The binder covers a patch on an ACT domain-containing protein from Rhodospirillales, where the end of a helix meets neighbouring loops and strands. It is a nanobody, numbered sequentially along its chain rather than by an antibody scheme. Every structure and change in binding here comes from computation, not measurement.

Target sequence: MTRPLPACATVYCFSILAEAEPGVMPRVLQLFAKRGLVPTRWHSDVTGQGGRELSIDVQVNGLDVAAGDYIARCLRQVFQVETVLTSQKHVGQQHQVQRQR

Starting nanobody: QVQLQESGGGLVQAGGSLRLSCAASGNDLSNYKMGWYRQAPGKERELVAGISSFGGTKYADSVKGRFTISRDNAKNTVYLQMNSLKPEDTAVYYCAVGRNGRLRYPADAAYWGQGTQVTVSS

A model of the two together, with the target as the first chain:
Amino acid sequence: MTRPLPACATVYCFSILAEAEPGVMPRVLQLFAKRGLVPTRWHSDVTGQGGRELSIDVQVNGLDVAAGDYIARCLRQVFQVETVLTSQKHVGQQHQVQRQR
Amino acid sequence: QVQLQESGGGLVQAGGSLRLSCAASGNDLSNYKMGWYRQAPGKERELVAGISSFGGTKYADSVKGRFTISRDNAKNTVYLQMNSLKPEDTAVYYCAVGRNGRLRYPADAAYWGQGTQVTVSS
């Protein structure tokens, strides 16, 4: 009977830069899958000089800050990963979105 | 003005073990990728093992399960434990420090050690 709450409006965003090797994307995806998460957006490009870089943008709905930060730390432990930047987007009609400090 | 000093190389029988050390001076390298390359006669320098600033590791397929890379940031030192050595592991082993978050290719290295010879006899 309860409808999904419209107030769950936080999208956790990961911007990942890594070496362009075949095993990188499966390894990144596994970190989400083993936590039962399905990315709501996944976009990757091979970029950089000589096609050496792999840029991966991942979005996940409903991920709290602590879980997102933990995943970011796990991502940084992948040897081929160069940087992981995180951000949050607020989508919808949430009255109070800054409750974790 | 980073300097890398390798040690621990030598002659060992097949099946034996060696532990290489690479002590760094001149800068704190705890935020850098570090690794070991090797070069056998007539071959190109290849990455054997790498370790990121966060502890993530990578190994060449030929050494997986036999070699272990580790680092001690307090001593500014990286190690390569080499077990079950084979004659094909014979090479000069070089310590390297990556730049810009990379250390897959020799051109990625900002600093190199002088190298230490490892010879594995049958």
């Amino acid at each position: 009977m309860t409808r999904p709450l419209p107030a769950c409006a936080t999208v956790y965003c990961f911007s990942i830069l890594a070496e362009a090797e075949p095993g990188v994307m499966p390894r990144v995806l596994q970190l989400f899958a083993k936590r039962g998460l399905v990315p709501t957006r996944w976009h990757s490009d091979v970029t950089g000089q000589g096609g050496r870089e792999l840029s991966i943008d991942v979005q996940v709905n409903g991920l709290d800050v602590a879980a997102g930060d933990y995943i970011a730390r796990c991502l940084r432990q992948v040897f081929q990963v160069e940087t992981v930047l995180t951000s949050q987007k607020h989508v919808g009609q949430q009255h109070q979105v800054q409750r974790q400090r | 003005q980073v300097q890398l000093q390798e040690s621990g190389g030598g002659l060992v029988q097949a099946g034996g073990s060696l532990r290489l050390s690479c002590a760094a001076s001149g800068n704190d390298l705890s935020n850098y990728k570090m690794g070991w390359y090797r070069q056998a006669p007539g071959k190109e320098r290849e990455l054997v093992a790498g370790i990121s600033s966060f502890g993530g590791t990578k190994y060449a397929d030929s050494v997986k399960g036999r070699f272990t890379i580790s680092r001690d940031n307090a001593k500014n030192t990286v190690y390569l434990q080499m077990n079950s050595l084979k004659p094909e592991d014979t090479a000069v082993y070089y310590c390297a420090v990556g730049r810009n978050g990379r250390l897959r290719y020799p051109a990625d290295a900002a600093y190199w050690g002088q190298g230490t010879q490892v010879t594995v006899s049958s």

Each mutant is compared with the parent, the best design so far. Edits are always in the nanobody, and residues of its partner are marked "target".

Problem: Gly50, in CDR2, grazes target Phe79. What verdict would you give Gly50 to Phe for binding?

Solution: Very unfavourable; predicted binding drops sharply, and no reliable pose emerges. There is probably no room for a ring here.

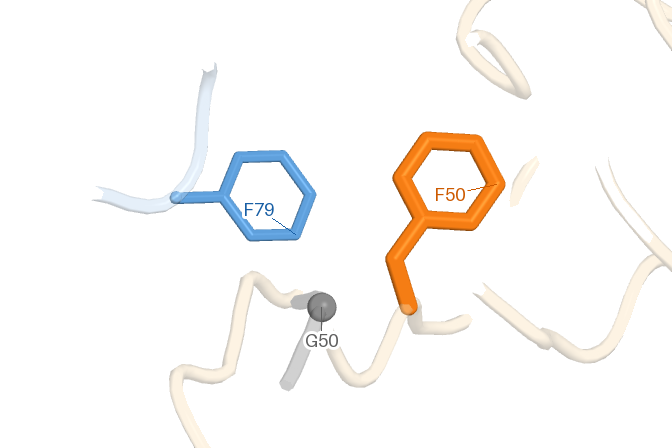
Gly50 to Phe beside target Phe79, with old side chains gray, new ones orange and target residues blue. Each close-up shows one of several predicted models, with close polar atoms joined by dashes; the text goes by what most predictions agree on, which may be fewer bonds.

Problem: Thr57, in CDR2, brushes target Phe79. True or false: Thr57 to Ser strengthens binding.

Solution: False; predicted binding is essentially unchanged, and the parent stays. Ser57 lightly touches target Gln77 and Phe79, so the lost methyl group seems to contribute little.

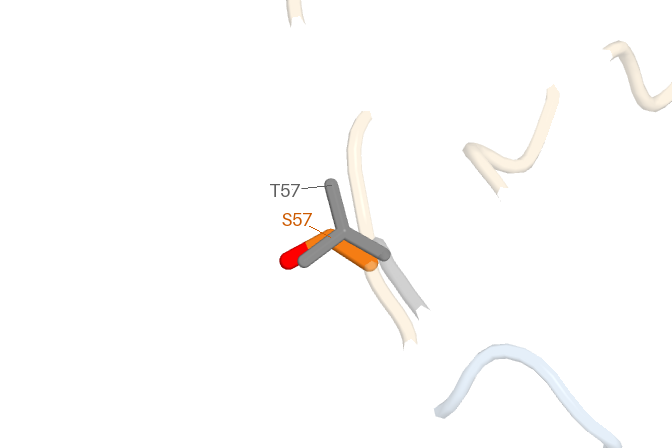
Thr57 to Ser, with no target residue near enough to draw.

Problem: In CDR3, Arg102 forms a salt bridge with target Glu53 near the like-charged target Arg52. Asp108 pairs with that arginine, close to target Glu19. Would a mutant with Arg102 to Tyr and Asp108 to Tyr improve our hit?

Solution: No, a predicted setback, without a dependable pose. Removing both salt bridges may outweigh any relief from repulsion.

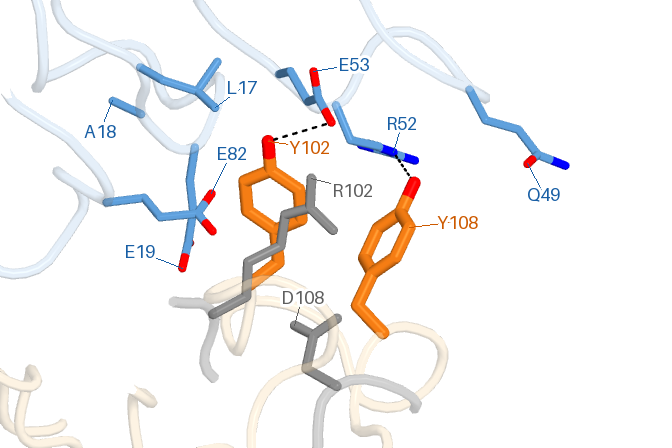
Arg102 to Tyr and Asp108 to Tyr near target Glu19, Arg52 and Glu53.

Problem: Gly50 and Ile51 skim target Phe79, Phe54 rests on target Arg76 and Gln77, and Leu103 grazes target Glu19 and Phe79. With Gly50 to Met, Ile51 to Val, Phe54 to Arg and Leu103 to Ile, would binding suffer?

Solution: Yes, severely in the prediction, and the pose is uncertain. Crowding at position 50 or repulsion from target Arg76 could contribute, but neither is isolated.

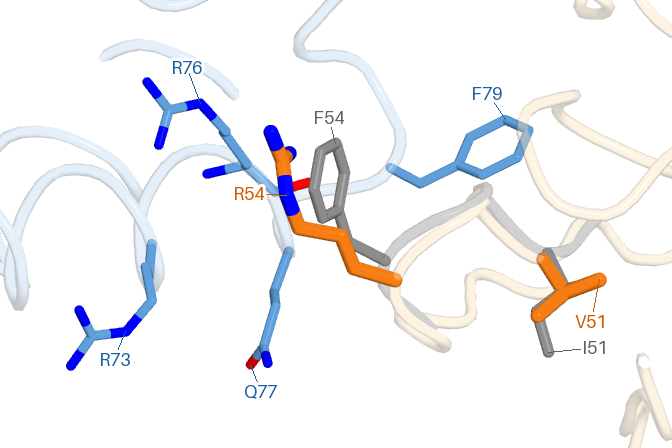
Phe54 to Arg and Ile51 to Val, overlaid on the parent's pose near target Arg76, Gln77 and Phe79.

Problem: Lys33, in CDR1, lies against target Phe79 and hydrogen-bonds to its backbone. Should I expect Lys33 to Gln to boost binding?

Solution: No, expect a steep decline, with no credible pose. Shorter and uncharged, glutamine probably cannot reproduce lysine's combination of reach, packing and backbone bonding.

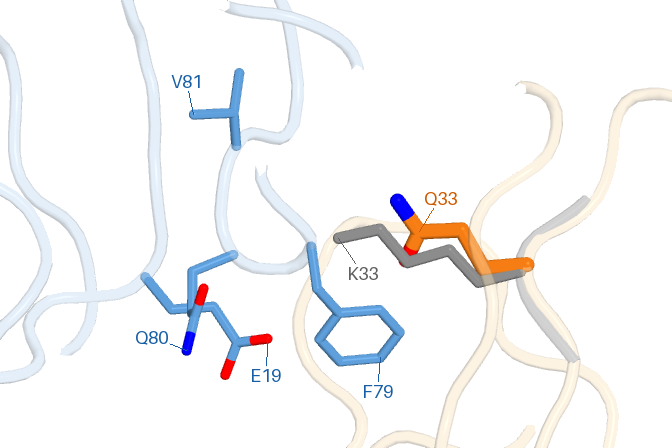
Lys33 to Gln, overlaid on the parent's pose near target Glu19, Phe79 and Gln80.

Problem: Gly56 brushes target Gln77 and Phe79, and Thr57 also grazes the latter. Up, down, or flat: binding after Gly56 to Tyr and Thr57 to Lys?

Solution: Far down, by prediction, with no settled pose. This stretch of CDR2 may lie too near the target helix for larger side chains.

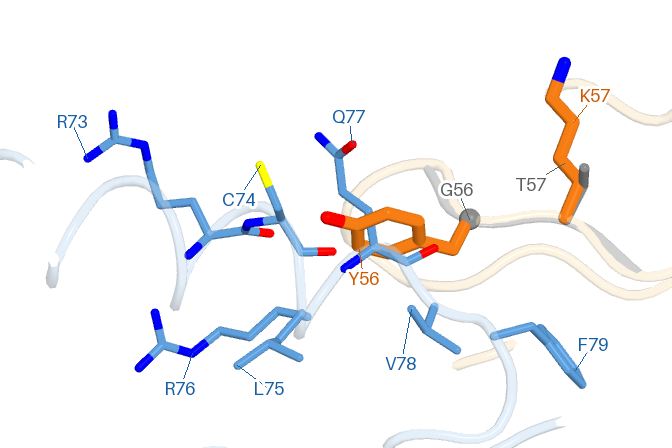
Gly56 to Tyr and Thr57 to Lys, overlaid on the parent's pose near target Arg76, Gln77 and Phe79.

Problem: Gly50 and Thr57 both make glancing contact with target Phe79. What verdict would you give Gly50 to Leu with Thr57 to Trp?

Solution: Strongly unfavourable; the model cannot place the nanobody reliably. Light contact need not mean spare room, and either edit could crowd the target's ring.

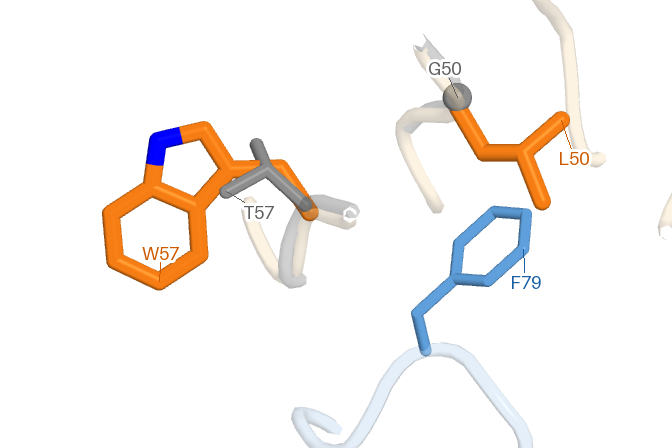
Thr57 to Trp and Gly50 to Leu, overlaid on the parent's pose beside target Phe79.

Problem: Asp108 pairs with target Arg52 while sitting near the acidic target Glu19. True or false: Asp108 to Tyr, alone, strengthens binding.

Solution: False; predicted binding gets much weaker, and no trustworthy pose remains. The salt bridge probably matters more than the nearby repulsion, though tyrosine's bulk may also hurt.

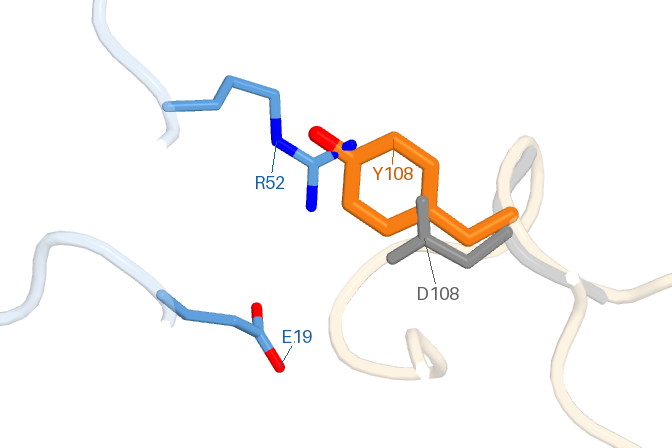
Asp108 to Tyr, overlaid on the parent's pose near target Glu19 and Arg52.

Problem: Asn31 and Tyr32 make no lasting target contact, Phe54 lies on target Arg76 and Gln77, and Arg102 pairs with target Glu53 beside target Arg52. Would Asn31 to Thr, Tyr32 to His, Phe54 to Tyr and Arg102 to Leu improve our hit?

Solution: Yes, a predicted improvement, and this mutant becomes the parent. Tyr54 packs against target Arg76 and Thr83, hydrogen-bonds to the backbone of target Val84, and bonds through its own backbone to target Gln77. Leu102 rests on target Glu19 and Arg52, while Thr31 and His32 stay uninvolved. The added hydroxyl and removed repulsion are plausible contributors, but cannot be separated.

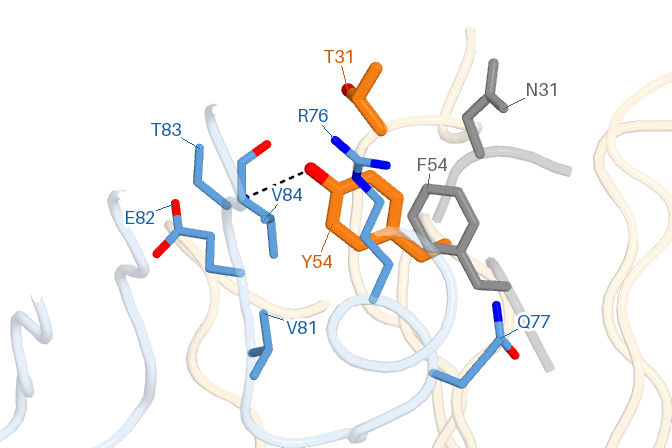
Phe54 to Tyr and Asn31 to Thr, with target Arg76, Gln77, Thr83 and Val84.

Problem: Ser52, in CDR2, sits against target Phe79, and Leu102 against target Glu19 and Arg52. With Ser52 to Asn and Leu102 to Phe, would binding suffer?

Solution: No, predicted binding actually improves, and both edits carry forward. Asn52 keeps the packing and hydrogen-bonds to the backbone of target Arg76, Val78 and Phe79. Phe102 extends its packing to target Glu53. An amide suits exposed backbone at a helix end, and a ring covers more surface, so either may help.

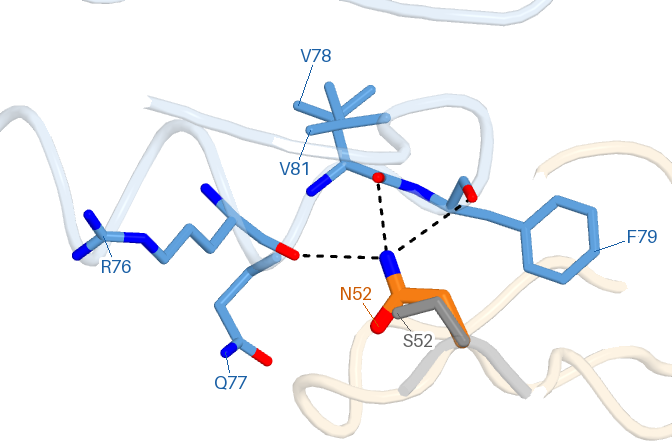
Ser52 to Asn among target Arg76, Val78 and Phe79.

Problem: Tyr54 packs against target Arg76, Thr83 and Arg101, and Asn100 grazes target Glu82. Phe102 covers target Glu19, Arg52 and Glu53, and Tyr105 leans on target Arg52. Should I expect Tyr54 to Asn, Asn100 to Gly, Phe102 to Arg and Tyr105 to Arg to boost binding?

Solution: No, expect a decline. Asn54 keeps target Arg76 and Gln77 but loses the other packing, and Gly100 makes only faint contact. Arg102 regains its salt bridge, yet it, Arg105 and Arg104 all sit near target Arg52. Repulsion and lost packing are likely causes.

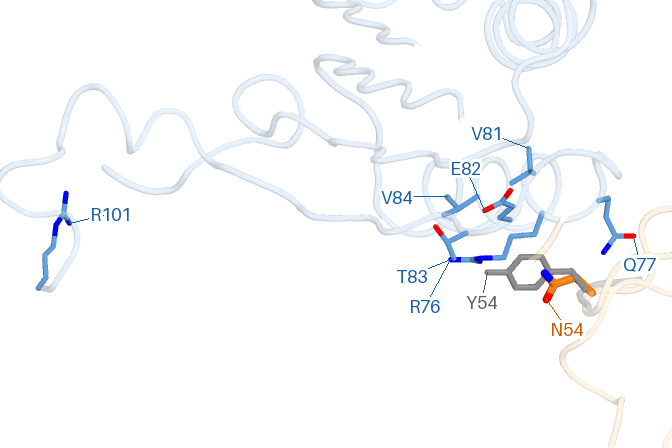
Tyr54 to Asn near target Arg76, Gln77, Thr83 and Arg101.

Problem: In CDR3, Gly101 skims target Glu19 and Glu82, and Arg104 forms a salt bridge with target Glu21. Up, down, or flat: binding after Gly101 to Lys and Arg104 to Thr?

Solution: Flat, by prediction, so the parent stays. Lys101 pairs with target Glu53, Thr104 hydrogen-bonds to target Glu19, and Tyr105 to target Glu21. That glutamate loses its salt bridges to both Arg104 and Lys58, so gains and losses may cancel.

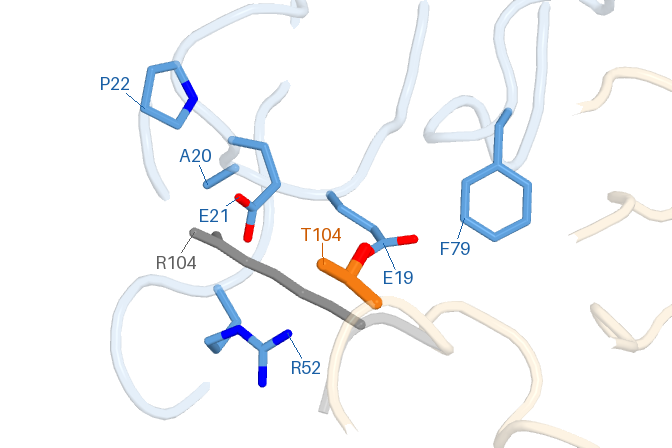
Arg104 to Thr near target Glu19, Glu21 and Arg52.

Problem: Asn52 hydrogen-bonds to the backbone of target Arg76, Val78 and Phe79. What verdict would you give Asn52 to Glu?

Solution: Very unfavourable; predicted binding falls steeply, leaving no reliable pose. Glutamate is longer and cannot donate side-chain hydrogen bonds, so it probably clashes with or repels the backbone carbonyls.

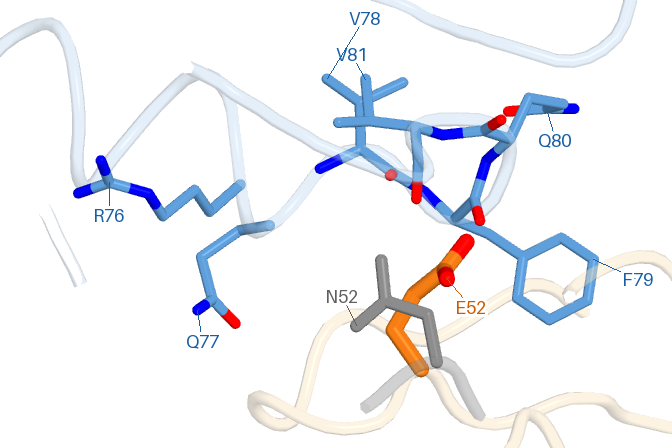
Asn52 to Glu, overlaid on the parent's pose near target Arg76, Val78 and Phe79.

Problem: Gly56 brushes target Arg76, Gln77 and Phe79, and Tyr105 rests on target Arg52. True or false: Gly56 to His with Tyr105 to Asp strengthens binding.

Solution: False; modelled binding is much weaker and the pose unresolved. Aspartate might seem suited to arginine, but lost ring packing or crowding at position 56 could outweigh that.

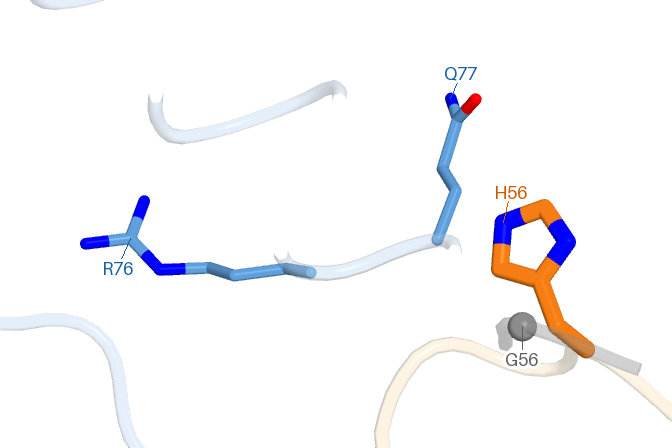
Gly56 to His beside target Arg76 and Gln77.

Problem: Gly56 lightly touches target Arg76, Gln77 and Phe79, and Gly101 target Glu19 and Glu82. Would Gly56 to Asp with Gly101 to Ala improve our hit?

Solution: No, a large predicted setback. The nanobody shifts, and both new residues make only slight contact. Lys33 abandons target Phe79 and a salt bridge with target Glu19, pairing instead with target Glu82, whose backbone Asn52 now engages. The original fit may require glycine at 56, which shows up again among the edits of a poor mutant.

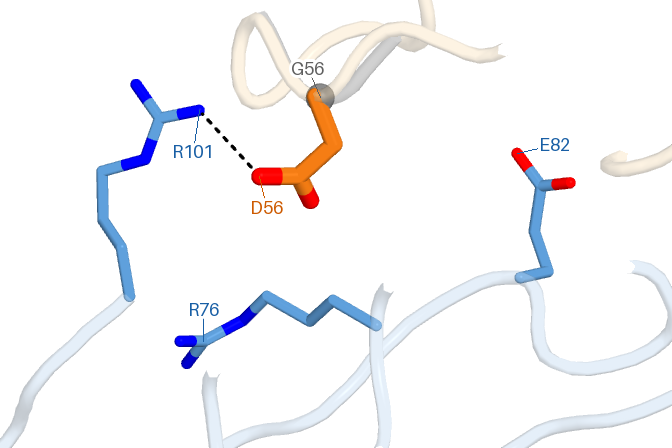
Gly56 to Asp near target Arg76, Glu82 and Arg101, with the parent overlaid on the mutant's pose.

Problem: Lys58, in CDR2, packs against target Phe79 and forms a salt bridge with target Glu21. With Lys58 to His, would binding suffer?

Solution: No, predicted binding improves, making this the parent. His58 keeps the packing but loses the salt bridge. The contacts alone do not explain the gain, though a ring may fit better against target Phe79.

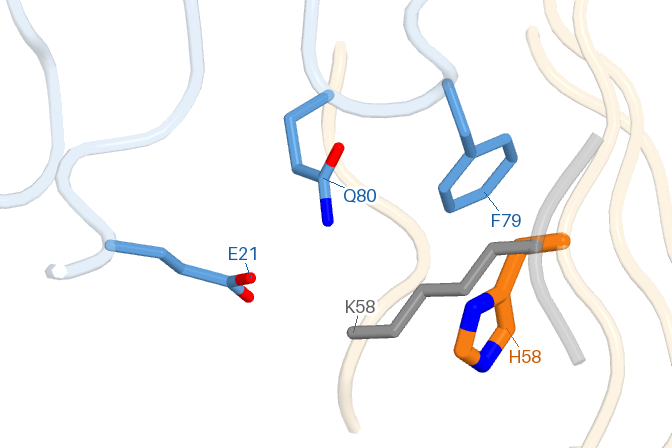
Lys58 to His near target Glu21, Phe79 and Gln80.

Problem: Gly50 grazes target Phe79, and Tyr54 engages target Arg76, Gln77, Thr83 and Val84. Tyr105 brushes target Arg52, with which Asp108 pairs. Should I expect Gly50 to Ser, Tyr54 to Thr, Tyr105 to His and Asp108 to Leu to boost binding?

Solution: No, expect a sharp decline, without a dependable pose. Losing Tyr54's reach and Asp108's charge could both matter, though no edit is isolated.

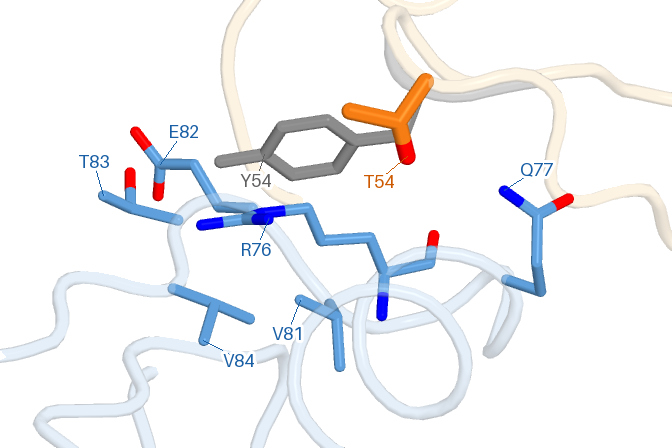
Tyr54 to Thr, overlaid on the parent's pose near target Arg76, Thr83 and Val84.

Problem: Gly50 skims target Phe79 and Ser53 target Glu82, Tyr54 spans target Arg76 and Val84, and Arg104 pairs with target Glu21. Up, down, or flat: binding after Gly50 to Gln, Ser53 to Gly, Tyr54 to Asp and Arg104 to Phe?

Solution: Far down in the prediction, with no convincing pose. Filling position 50 while removing a ring and a salt bridge offers several possible causes.

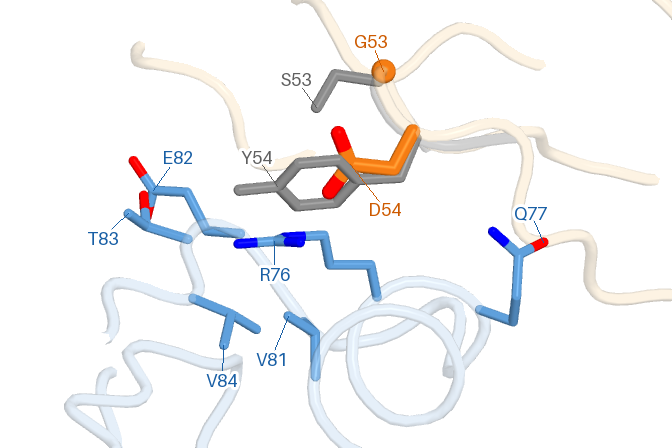
Tyr54 to Asp and Ser53 to Gly, overlaid on the parent's pose near target Arg76, Glu82 and Val84.

Problem: Asn52 bonds to the backbone of target Arg76, Val78, Phe79 and Val81, and Gly101 grazes target Glu19 and Glu82. What verdict would you give Asn52 to Asp with Gly101 to Pro?

Solution: Strongly unfavourable; predicted binding plunges and no pose holds. Aspartate matches asparagine's size but lacks its donor group, a likely liability, while proline may also distort CDR3.

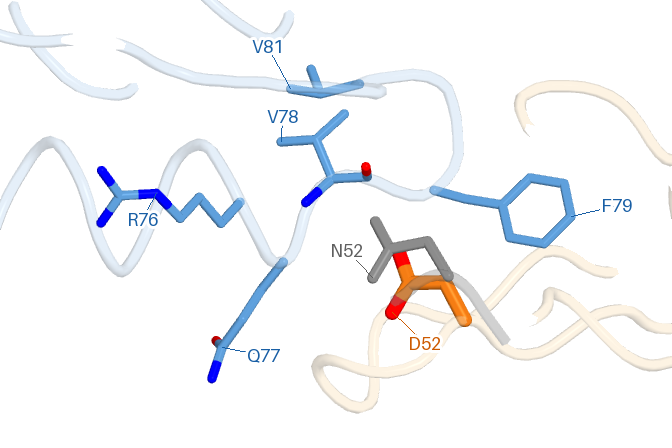
Asn52 to Asp among target Arg76, Val78, Phe79 and Val81.

The best design is the Lys58 to His mutant, which also carries Thr31, His32, Asn52, Tyr54 and Phe102. It is predicted to bind far better than the starting nanobody, with moderate confidence in the modelled interface.

Final sequence: QVQLQESGGGLVQAGGSLRLSCAASGNDLSTHKMGWYRQAPGKERELVAGINSYGGTHYADSVKGRFTISRDNAKNTVYLQMNSLKPEDTAVYYCAVGRNGFLRYPADAAYWGQGTQVTVSS

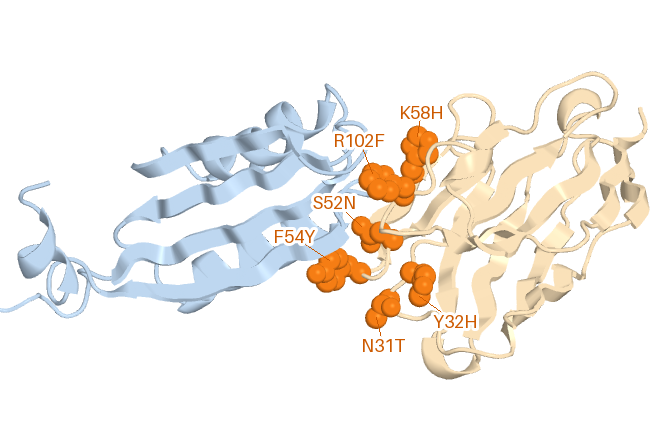
The final complex, with the target pale blue, the nanobody pale orange and side chains differing from the start as orange spheres.

The predictions favor a binder built around target Phe79 and the exposed backbone nearby. Lys33 packs on that ring, bonds to the backbone and pairs with target Glu19. Position 52 suits a neutral hydrogen-bond donor such as asparagine, position 54 a tyrosine reaching target Val84, and position 58 histidine over lysine. In CDR3, they favor an acidic residue at 108 for target Arg52 and an uncharged packing residue such as phenylalanine at 102. Arg104 pairs with target Glu21 but appears replaceable. The preferences for Asn52, Tyr54 and Phe102 rest on combined edits.

The predictions argue against acids at 52 and extra positive charge near target Arg52. They also favor keeping glycine at 50 and 56, since every mutant replacing either fares far worse, although only Gly50 to Phe is tested alone.